# Reshaping a nanobody against a DUF1905 protein

The target was a DUF1905 domain-containing protein from Microbacterium.

Target sequence: MQIEFESAVTRWEKRVDDWFFATMPEEISLEIRELPAPQRGFGSLRVRARIGSSLWSTSIFFDGVAFVLPLKKAIRDAQGITEGDVVLVDLDIIDL

Starting nanobody, numbered sequentially along the chain: EVQLVESGGGLVQAGGSLRLSCVASGIEVEYTALAWYRQPPGNERDWVATIYKDFTQYADSVKGRFTVSRDNAKNTLYLQMNSLEPEDTATYYCWDILEEIWGQGTLVTVSS

Modelled complex:
Amino acid sequence: MQIEFESAVTRWEKRVDDWFFATMPEEISLEIRELPAPQRGFGSLRVRARIGSSLWSTSIFFDGVAFVLPLKKAIRDAQGITEGDVVLVDLDIIDL
Amino acid sequence: EVQLVESGGGLVQAGGSLRLSCVASGIEVEYTALAWYRQPPGNERDWVATIYKDFTQYADSVKGRFTVSRDNAKNTLYLQMNSLEPEDTATYYCWDILEEIWGQGTLVTVSS
């Protein structure tokens, strides 16, 4: 299943390391949450993610409201992403 | 640096109870997505339970028997395991999804 969305990049609070994430829209997240999927913890789903020229494999997880995509430092550095930027995210959800 | 240290494993008879602990540093357990996983001997790691803010989730095989919780003052994650069965024998790990960091694990052996 392939999904495209825009999200503001948000900092993960209360950590000594700097983590940031993009958030899938709530309505789409809830629809995906209802689909049959493997039990992987956090309601997590394996994805291939793309932002700009960066393509990587990772997982999204459900935070109780929506699916979130962690943005690792290597991706942020490659794309020049900082907190508050709006990013266009393409996901290919492998587990669906 | 983020570190997770599990403890509380041991030998227990079937039907018994055990509480595992995961002491965290470099994160605050109250604001972090944390999970318990287990690896039975000779098998892959299986998801057990998840906690993030008010969201908790359990694998079907442990639902109703295991409870995940945390003590924010001690920065510690717990797994309360009741009505233990021999199939629960495994090394139990706590896990931080953001760093993809595993602890060293704590062995639980359930005798019949």

Every structure and effect described here came from comparing computed models, and none was measured.

## The CDR1 and CDR2 loops

The p.Leu34Val variant was predicted to bind about as strongly as the starting nanobody, which remained the parent sequence. Neither could be placed reliably on the target, so no contacts explained the effect of shortening this CDR1 side chain.

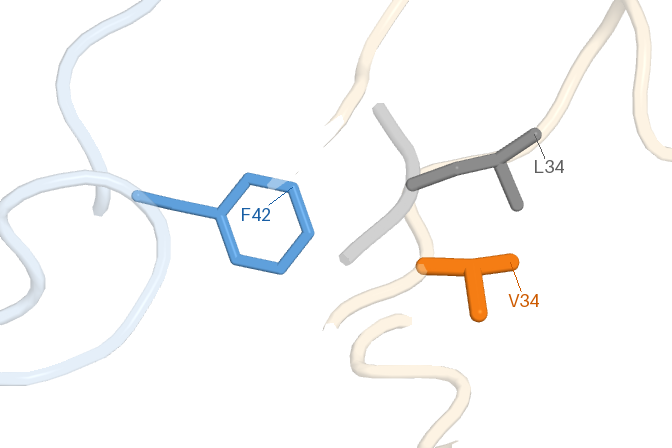
The p.Leu34Val mutation with target Phe42, showing the old side chain in gray, the new one in orange and the target in blue. Each close-up shows one of several predicted models, with close polar atoms joined by dashes; the text follows the consensus of the predictions, so the two can differ.

Applied to this binder, p.Gly26Met/p.Gln57Glu was predicted to be highly beneficial, and it became the parent sequence. A definite pose emerged, with Glu57 in CDR2 forming a salt bridge to target Arg33, while Met26 in CDR1 made no lasting contact. That suggests the new charge mattered, although the mutations were never separated.

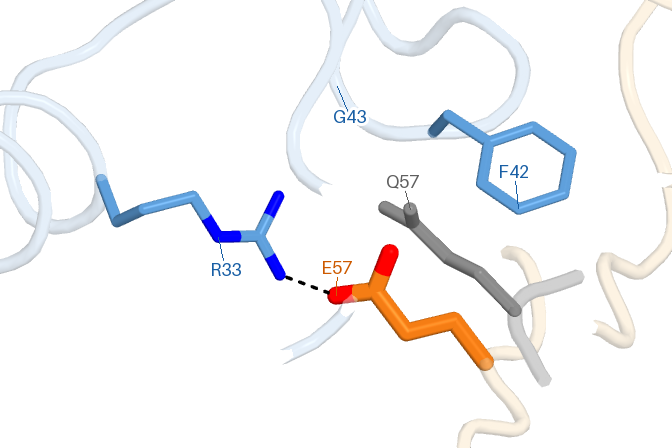
The p.Gln57Glu mutation with target Arg33, Phe42 and Gly43.

For p.Tyr52Phe, predicted affinity rose, and the mutation was kept. In CDR2, Tyr52 had rested against target Trp12, Phe42 and Asp63. In a shifted pose, Phe52 exchanged target Phe42 for Phe61, as did binder Ala33. Removing the hydroxyl probably suited these largely aromatic surroundings.

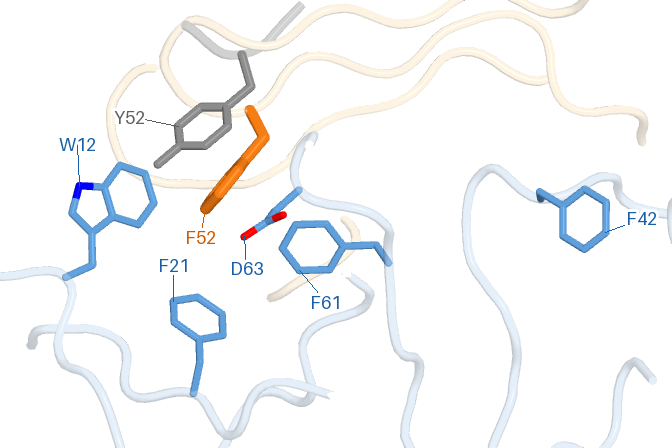
The p.Tyr52Phe mutation with target Trp12, Phe21, Phe42, Phe61 and Asp63.

## CDR1 and the target stretch from Trp12 to Trp19

Owing to p.Tyr31Glu/p.Thr50Ser, the modelled complex weakened sharply. Binder Tyr31 had lain against target Trp12, Lys14 and Arg15, with a backbone hydrogen bond to Trp19. Glu31 bonded to the target's Arg15 backbone but lost both tryptophans. The pose moved, and binder position 50 went from grazing target Gly43 to contacting Phe42. A complementary charge seemed a poor substitute for the ring, though Ser50 may have contributed.

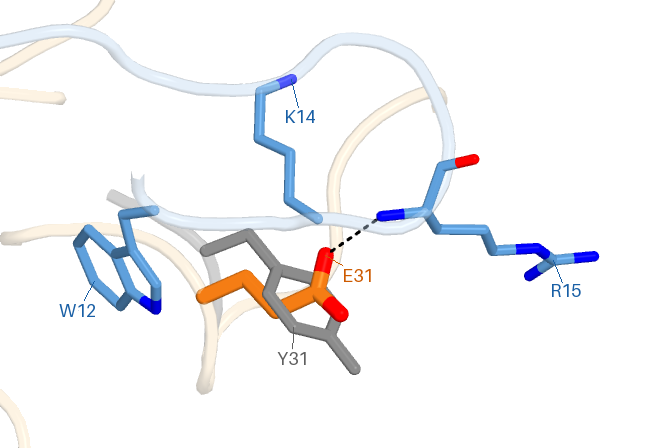
The p.Tyr31Glu mutation with target Trp12, Lys14 and Arg15.

For p.Tyr31Leu/p.Phe55His, binding was expected to be weaker than the parent sequence's. Leu31 retained target Lys14 and Arg15 but also lost Trp12 and the Trp19 bond. In CDR2, His55 kept target Asp63 and Gly64 while giving up Phe62. Either loss of aromatic packing could have been responsible.

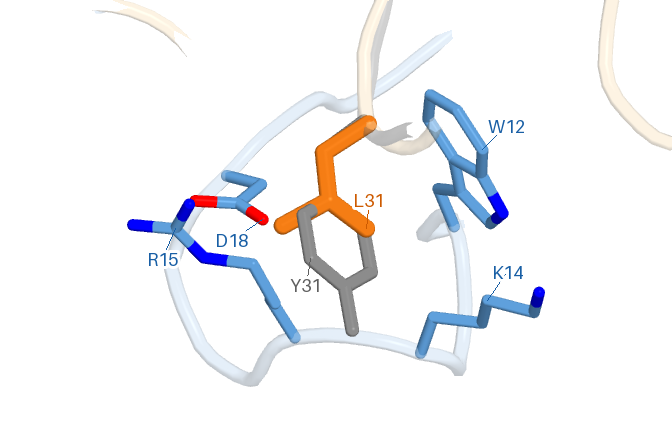
The p.Tyr31Leu mutation with target Trp12, Lys14, Arg15 and Asp18.

Predicted binding after p.Ala33Pro/p.Lys53Phe was weaker. Pro33 added target Trp19 to alanine's contact with Phe61, and Phe53 met target Trp12 as lysine had. However, the binder shifted, pulling its Phe52 off target Trp12 and Asp63, which may have outweighed the local gain.

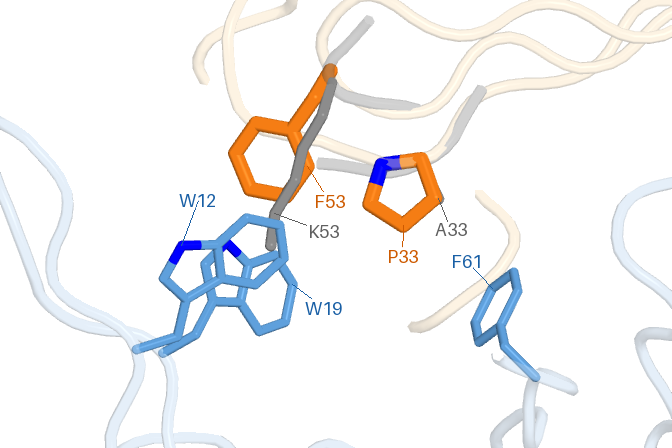
The p.Ala33Pro/p.Lys53Phe mutations with target Trp12, Trp19 and Phe61, the old binder overlaid on the new pose.

The p.Tyr31His variant was modelled to bind less strongly than the parent sequence. His31 hydrogen-bonded to target Asp18 but surrendered all of tyrosine's contacts. This single mutation showed that position 31 mattered in itself, probably because a smaller, more polar ring could not reproduce the packing.

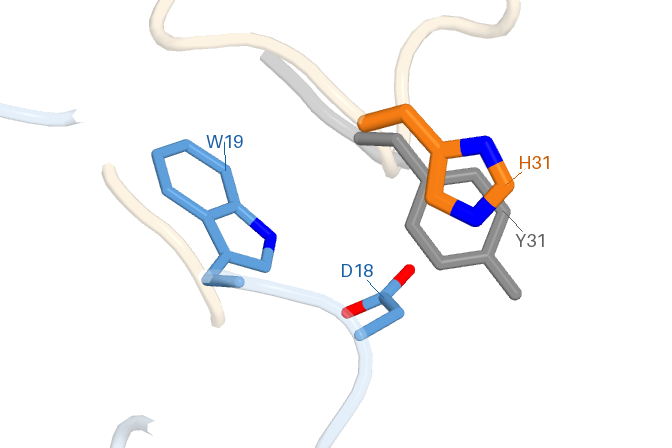
The p.Tyr31His mutation with target Asp18 and Trp19, the old binder overlaid on the new pose.

The p.Glu30Gln/p.Tyr31Ser pair was predicted to be detrimental, leaving the parent sequence unchanged again. Where Glu30 had only brushed target Trp12, Gln30 made a backbone hydrogen bond to target Trp19. Ser31, however, hardly reached the target, and binder Phe52 and Phe55 lost contacts as the pose moved. The ring at 31 may have helped position CDR2 as well.

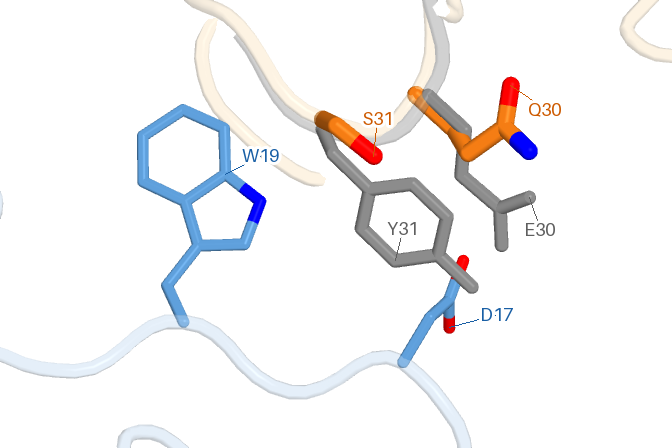
The p.Glu30Gln/p.Tyr31Ser mutations with target Asp17 and Trp19, the old binder overlaid on the new pose.

## Around target Trp12, Arg15 and Asp63

For p.Lys53Arg/p.Ile97Gly, computed affinity rose, and both mutations were carried forward. Arg53 kept lysine's contact with target Trp12 and added a salt bridge to Asp63, plausibly because its flat, charged tip suits both a ring and a carboxylate. In CDR3, Gly97 gave up most of isoleucine's packing on target Ser44 and Phe61, while binder Trp95 gained contact with Phe61. Either change could have helped.

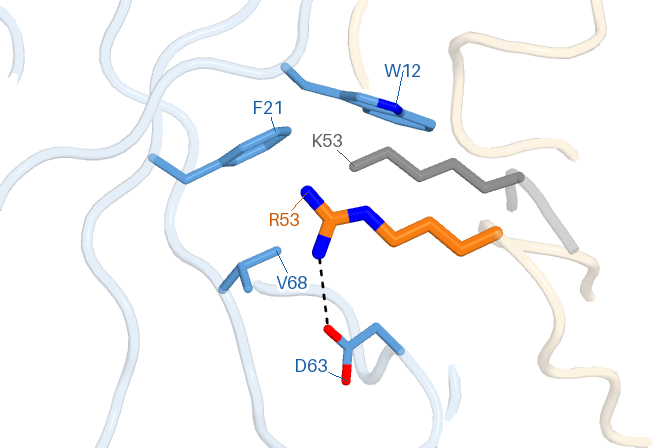
The p.Lys53Arg mutation with target Trp12, Phe21, Asp63 and Val68.

With p.Glu28Asp/p.Tyr31Phe, expected binding was on par with the parent sequence, which was retained. Asp28 preserved the salt bridge to target Arg15. Phe31 lost target Glu13 but held Trp12, Lys14 and the backbone bond to Trp19, suggesting that tyrosine's ring mattered more than its hydroxyl.

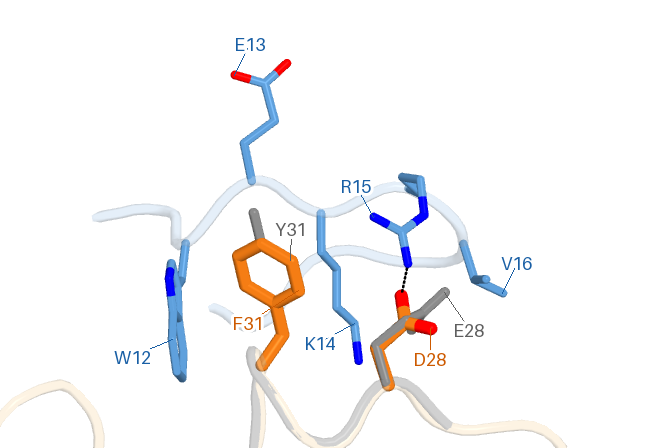
The p.Glu28Asp/p.Tyr31Phe mutations with target Trp12 through Val16.

Modelled binding after p.Phe52Leu/p.Glu57Asp was much weaker. Phe52 had nestled among target Trp12, Phe61, Phe62, Asp63 and Val68, and leucine traded the last three for Trp19 and Phe42. Binder Glu57 by now hydrogen-bonded to the target backbone at Phe42 and Gly43, but the shorter Asp57 kept only the first bond. Both side chains may have been too small, and binder Arg53 also lost its salt bridge.

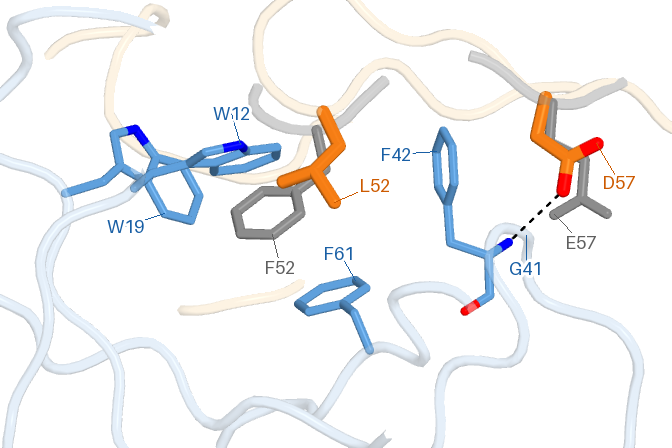
The p.Phe52Leu/p.Glu57Asp mutations with target Trp12, Trp19, Gly41, Phe42 and Phe61, the old binder overlaid on the new pose.

The p.Arg53Tyr variant was predicted to bind far less strongly than the parent sequence. Tyr53 touched target Trp12, Lys14 and Trp19 and bonded to the Glu13 backbone, but the Asp63 salt bridge vanished. The altered pose also brought binder Glu28 near the like-charged target Asp17. Arginine's charge had probably helped anchor the earlier arrangement.

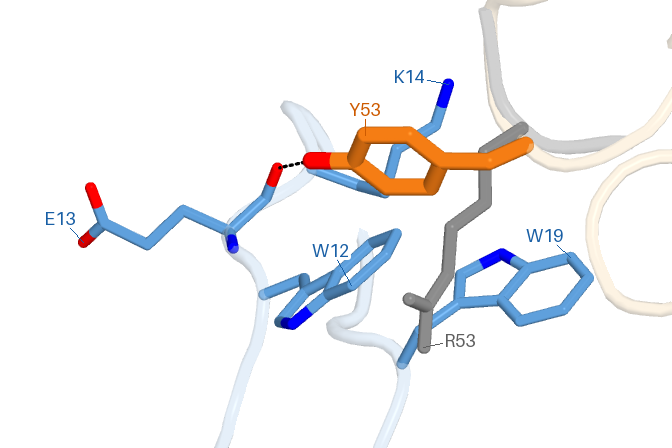
The p.Arg53Tyr mutation with target Trp12, Glu13, Lys14 and Trp19, the old binder overlaid on the new pose.

Introducing p.Glu28Leu/p.Tyr31Asn was predicted to harm binding. Leu28 lay against target Glu13 and Arg15 but could not form glutamate's salt bridge. Asn31 kept target Trp12 and bonded to the Glu13 backbone, while losing Lys14 and the Trp19 bond. A new salt bridge from binder Glu99 to target Lys14 apparently did not compensate.

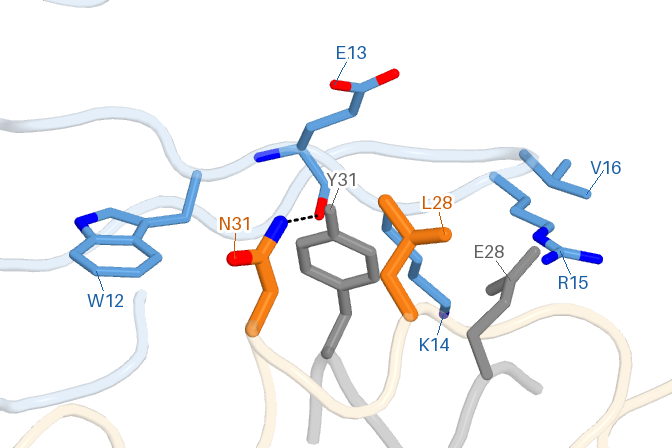
The p.Glu28Leu/p.Tyr31Asn mutations with target Trp12 through Val16.

## The target surface around Phe61 and Phe62

For p.Phe52Tyr, predicted affinity fell steeply. The restored tyrosine touched the same target residues as phenylalanine, yet hydrogen bonds disappeared between binder Tyr31 and target Trp19, and between binder Glu57 and target Phe42. Accommodating the hydroxyl may have strained the fit elsewhere.

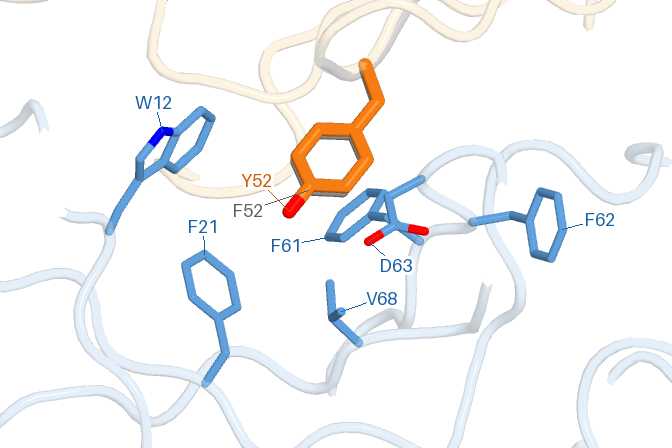
The p.Phe52Tyr mutation with target Trp12, Phe21, Phe61, Phe62, Asp63 and Val68.

With p.Phe52Trp/p.Arg53Val, the modelled complex weakened greatly. No reliable pose remained, so there were no new contacts to inspect. Tryptophan may have overfilled phenylalanine's site, and valine could not replace arginine's salt bridge to target Asp63.

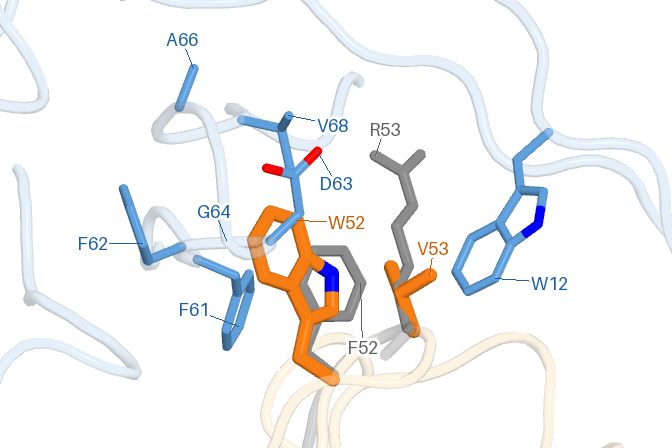
The p.Phe52Trp/p.Arg53Val variant overlaid on the earlier pose, with target residues including Trp12, Phe61, Asp63 and Val68.

For p.Phe55Tyr/p.Leu98Phe, binding was expected to be stronger, and this became the parent sequence. Tyr55 kept its packing against target Arg33, Phe62, Asp63 and Gly64, and added Gly43 and a hydrogen bond to Arg33. In CDR3, Phe98 met the same target residues as leucine: Trp19, Phe21, Phe61 and Pro70. The gain could reflect a hydroxyl finding a polar partner, a ring better filling an aromatic patch, or both.

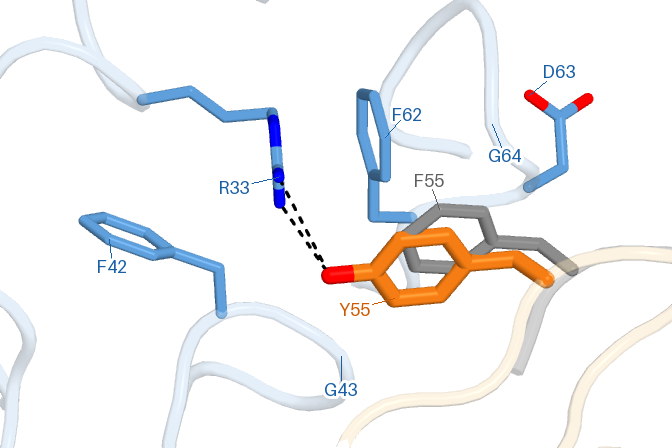
The p.Phe55Tyr mutation with target Arg33, Phe42, Gly43, Phe62, Asp63 and Gly64.

Computed binding after p.Phe52Tyr/p.Arg53Gln was weaker. Tyr52 lost target Trp12, and neutral Gln53 still touched target Trp12 and Asp63 but made no salt bridge. Binder Tyr31 again lost its bond to target Trp19, consistent with the hydroxyl at 52 disturbing CDR1.

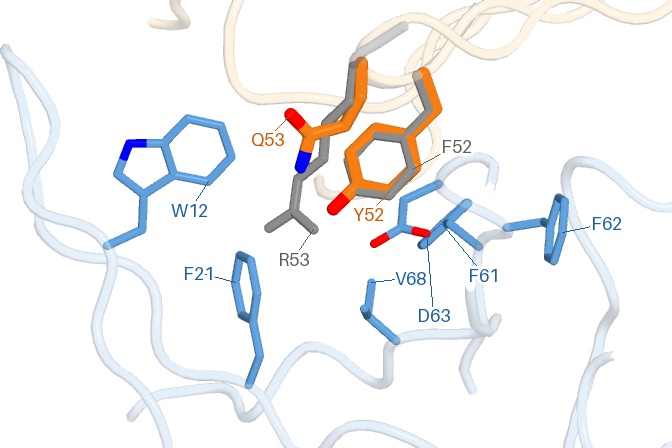
The p.Phe52Tyr/p.Arg53Gln mutations with target Trp12, Phe21, Phe61, Phe62, Asp63 and Val68.

The p.Phe52Met/p.Phe98Ser variant was predicted to bind far less strongly than the parent sequence. Met52 gained target Phe21 but lost Phe62 and Asp63, Ser98 retained only target Trp19, and binder Tyr55 parted from target Arg33. Removing both rings probably left the target's hydrophobic surface poorly covered.

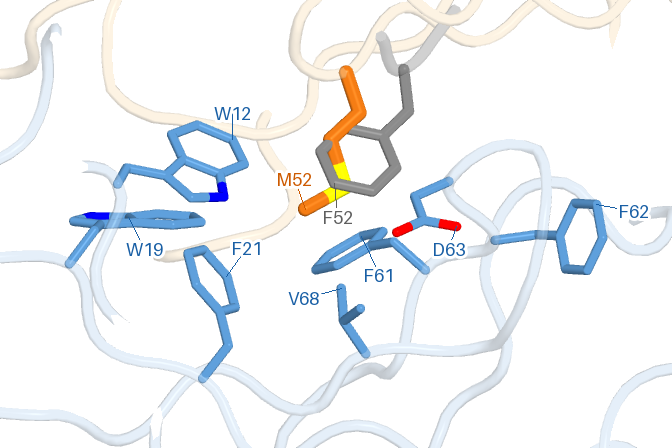
The p.Phe52Met mutation with target residues including Trp12, Phe21, Phe61 and Val68.

## The whole interface

The best design carried p.Gly26Met/p.Tyr52Phe/p.Lys53Arg/p.Phe55Tyr/p.Gln57Glu/p.Ile97Gly/p.Leu98Phe. It had a confidently modelled interface and was predicted to bind far better than the starting nanobody.

Final sequence: EVQLVESGGGLVQAGGSLRLSCVASMIEVEYTALAWYRQPPGNERDWVATIFRDYTEYADSVKGRFTVSRDNAKNTLYLQMNSLEPEDTATYYCWDGFEEIWGQGTLVTVSS

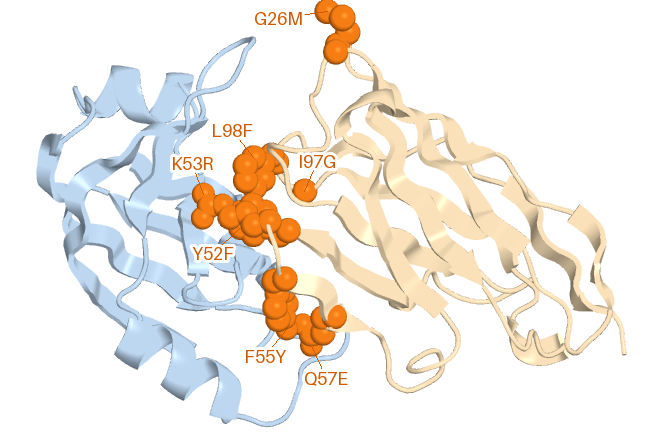
The final complex, with the target in pale blue, the binder in pale orange and side chains that differ from the start as orange spheres.

The predictions favored a binder that met this target's aromatic surface with rings of its own. The clearest case was Phe52, against target Trp12, Phe61 and Val68. Binder position 31 did best with tyrosine or phenylalanine beside target Trp12 and Lys14, while binder Phe98 covered target Trp19, Phe21, Phe61 and Pro70.

Around those rings, the models favored matched polar groups: an acid at binder position 28 for target Arg15, Arg53 for target Asp63, Tyr55 for target Arg33, and Glu57 for the target backbone at Phe42 and Gly43. The choices at 28, 55, 57 and 98, like Met26 and Gly97, were tested only in pairs, so their individual value remained uncertain.

The predictions argued against a hydroxyl at binder position 52, and variants with aliphatic or bulkier residues there also fared poorly. They likewise disfavored smaller side chains at 31 and designs lacking the positive charge at 53, even when the replacement made a new hydrogen bond of its own.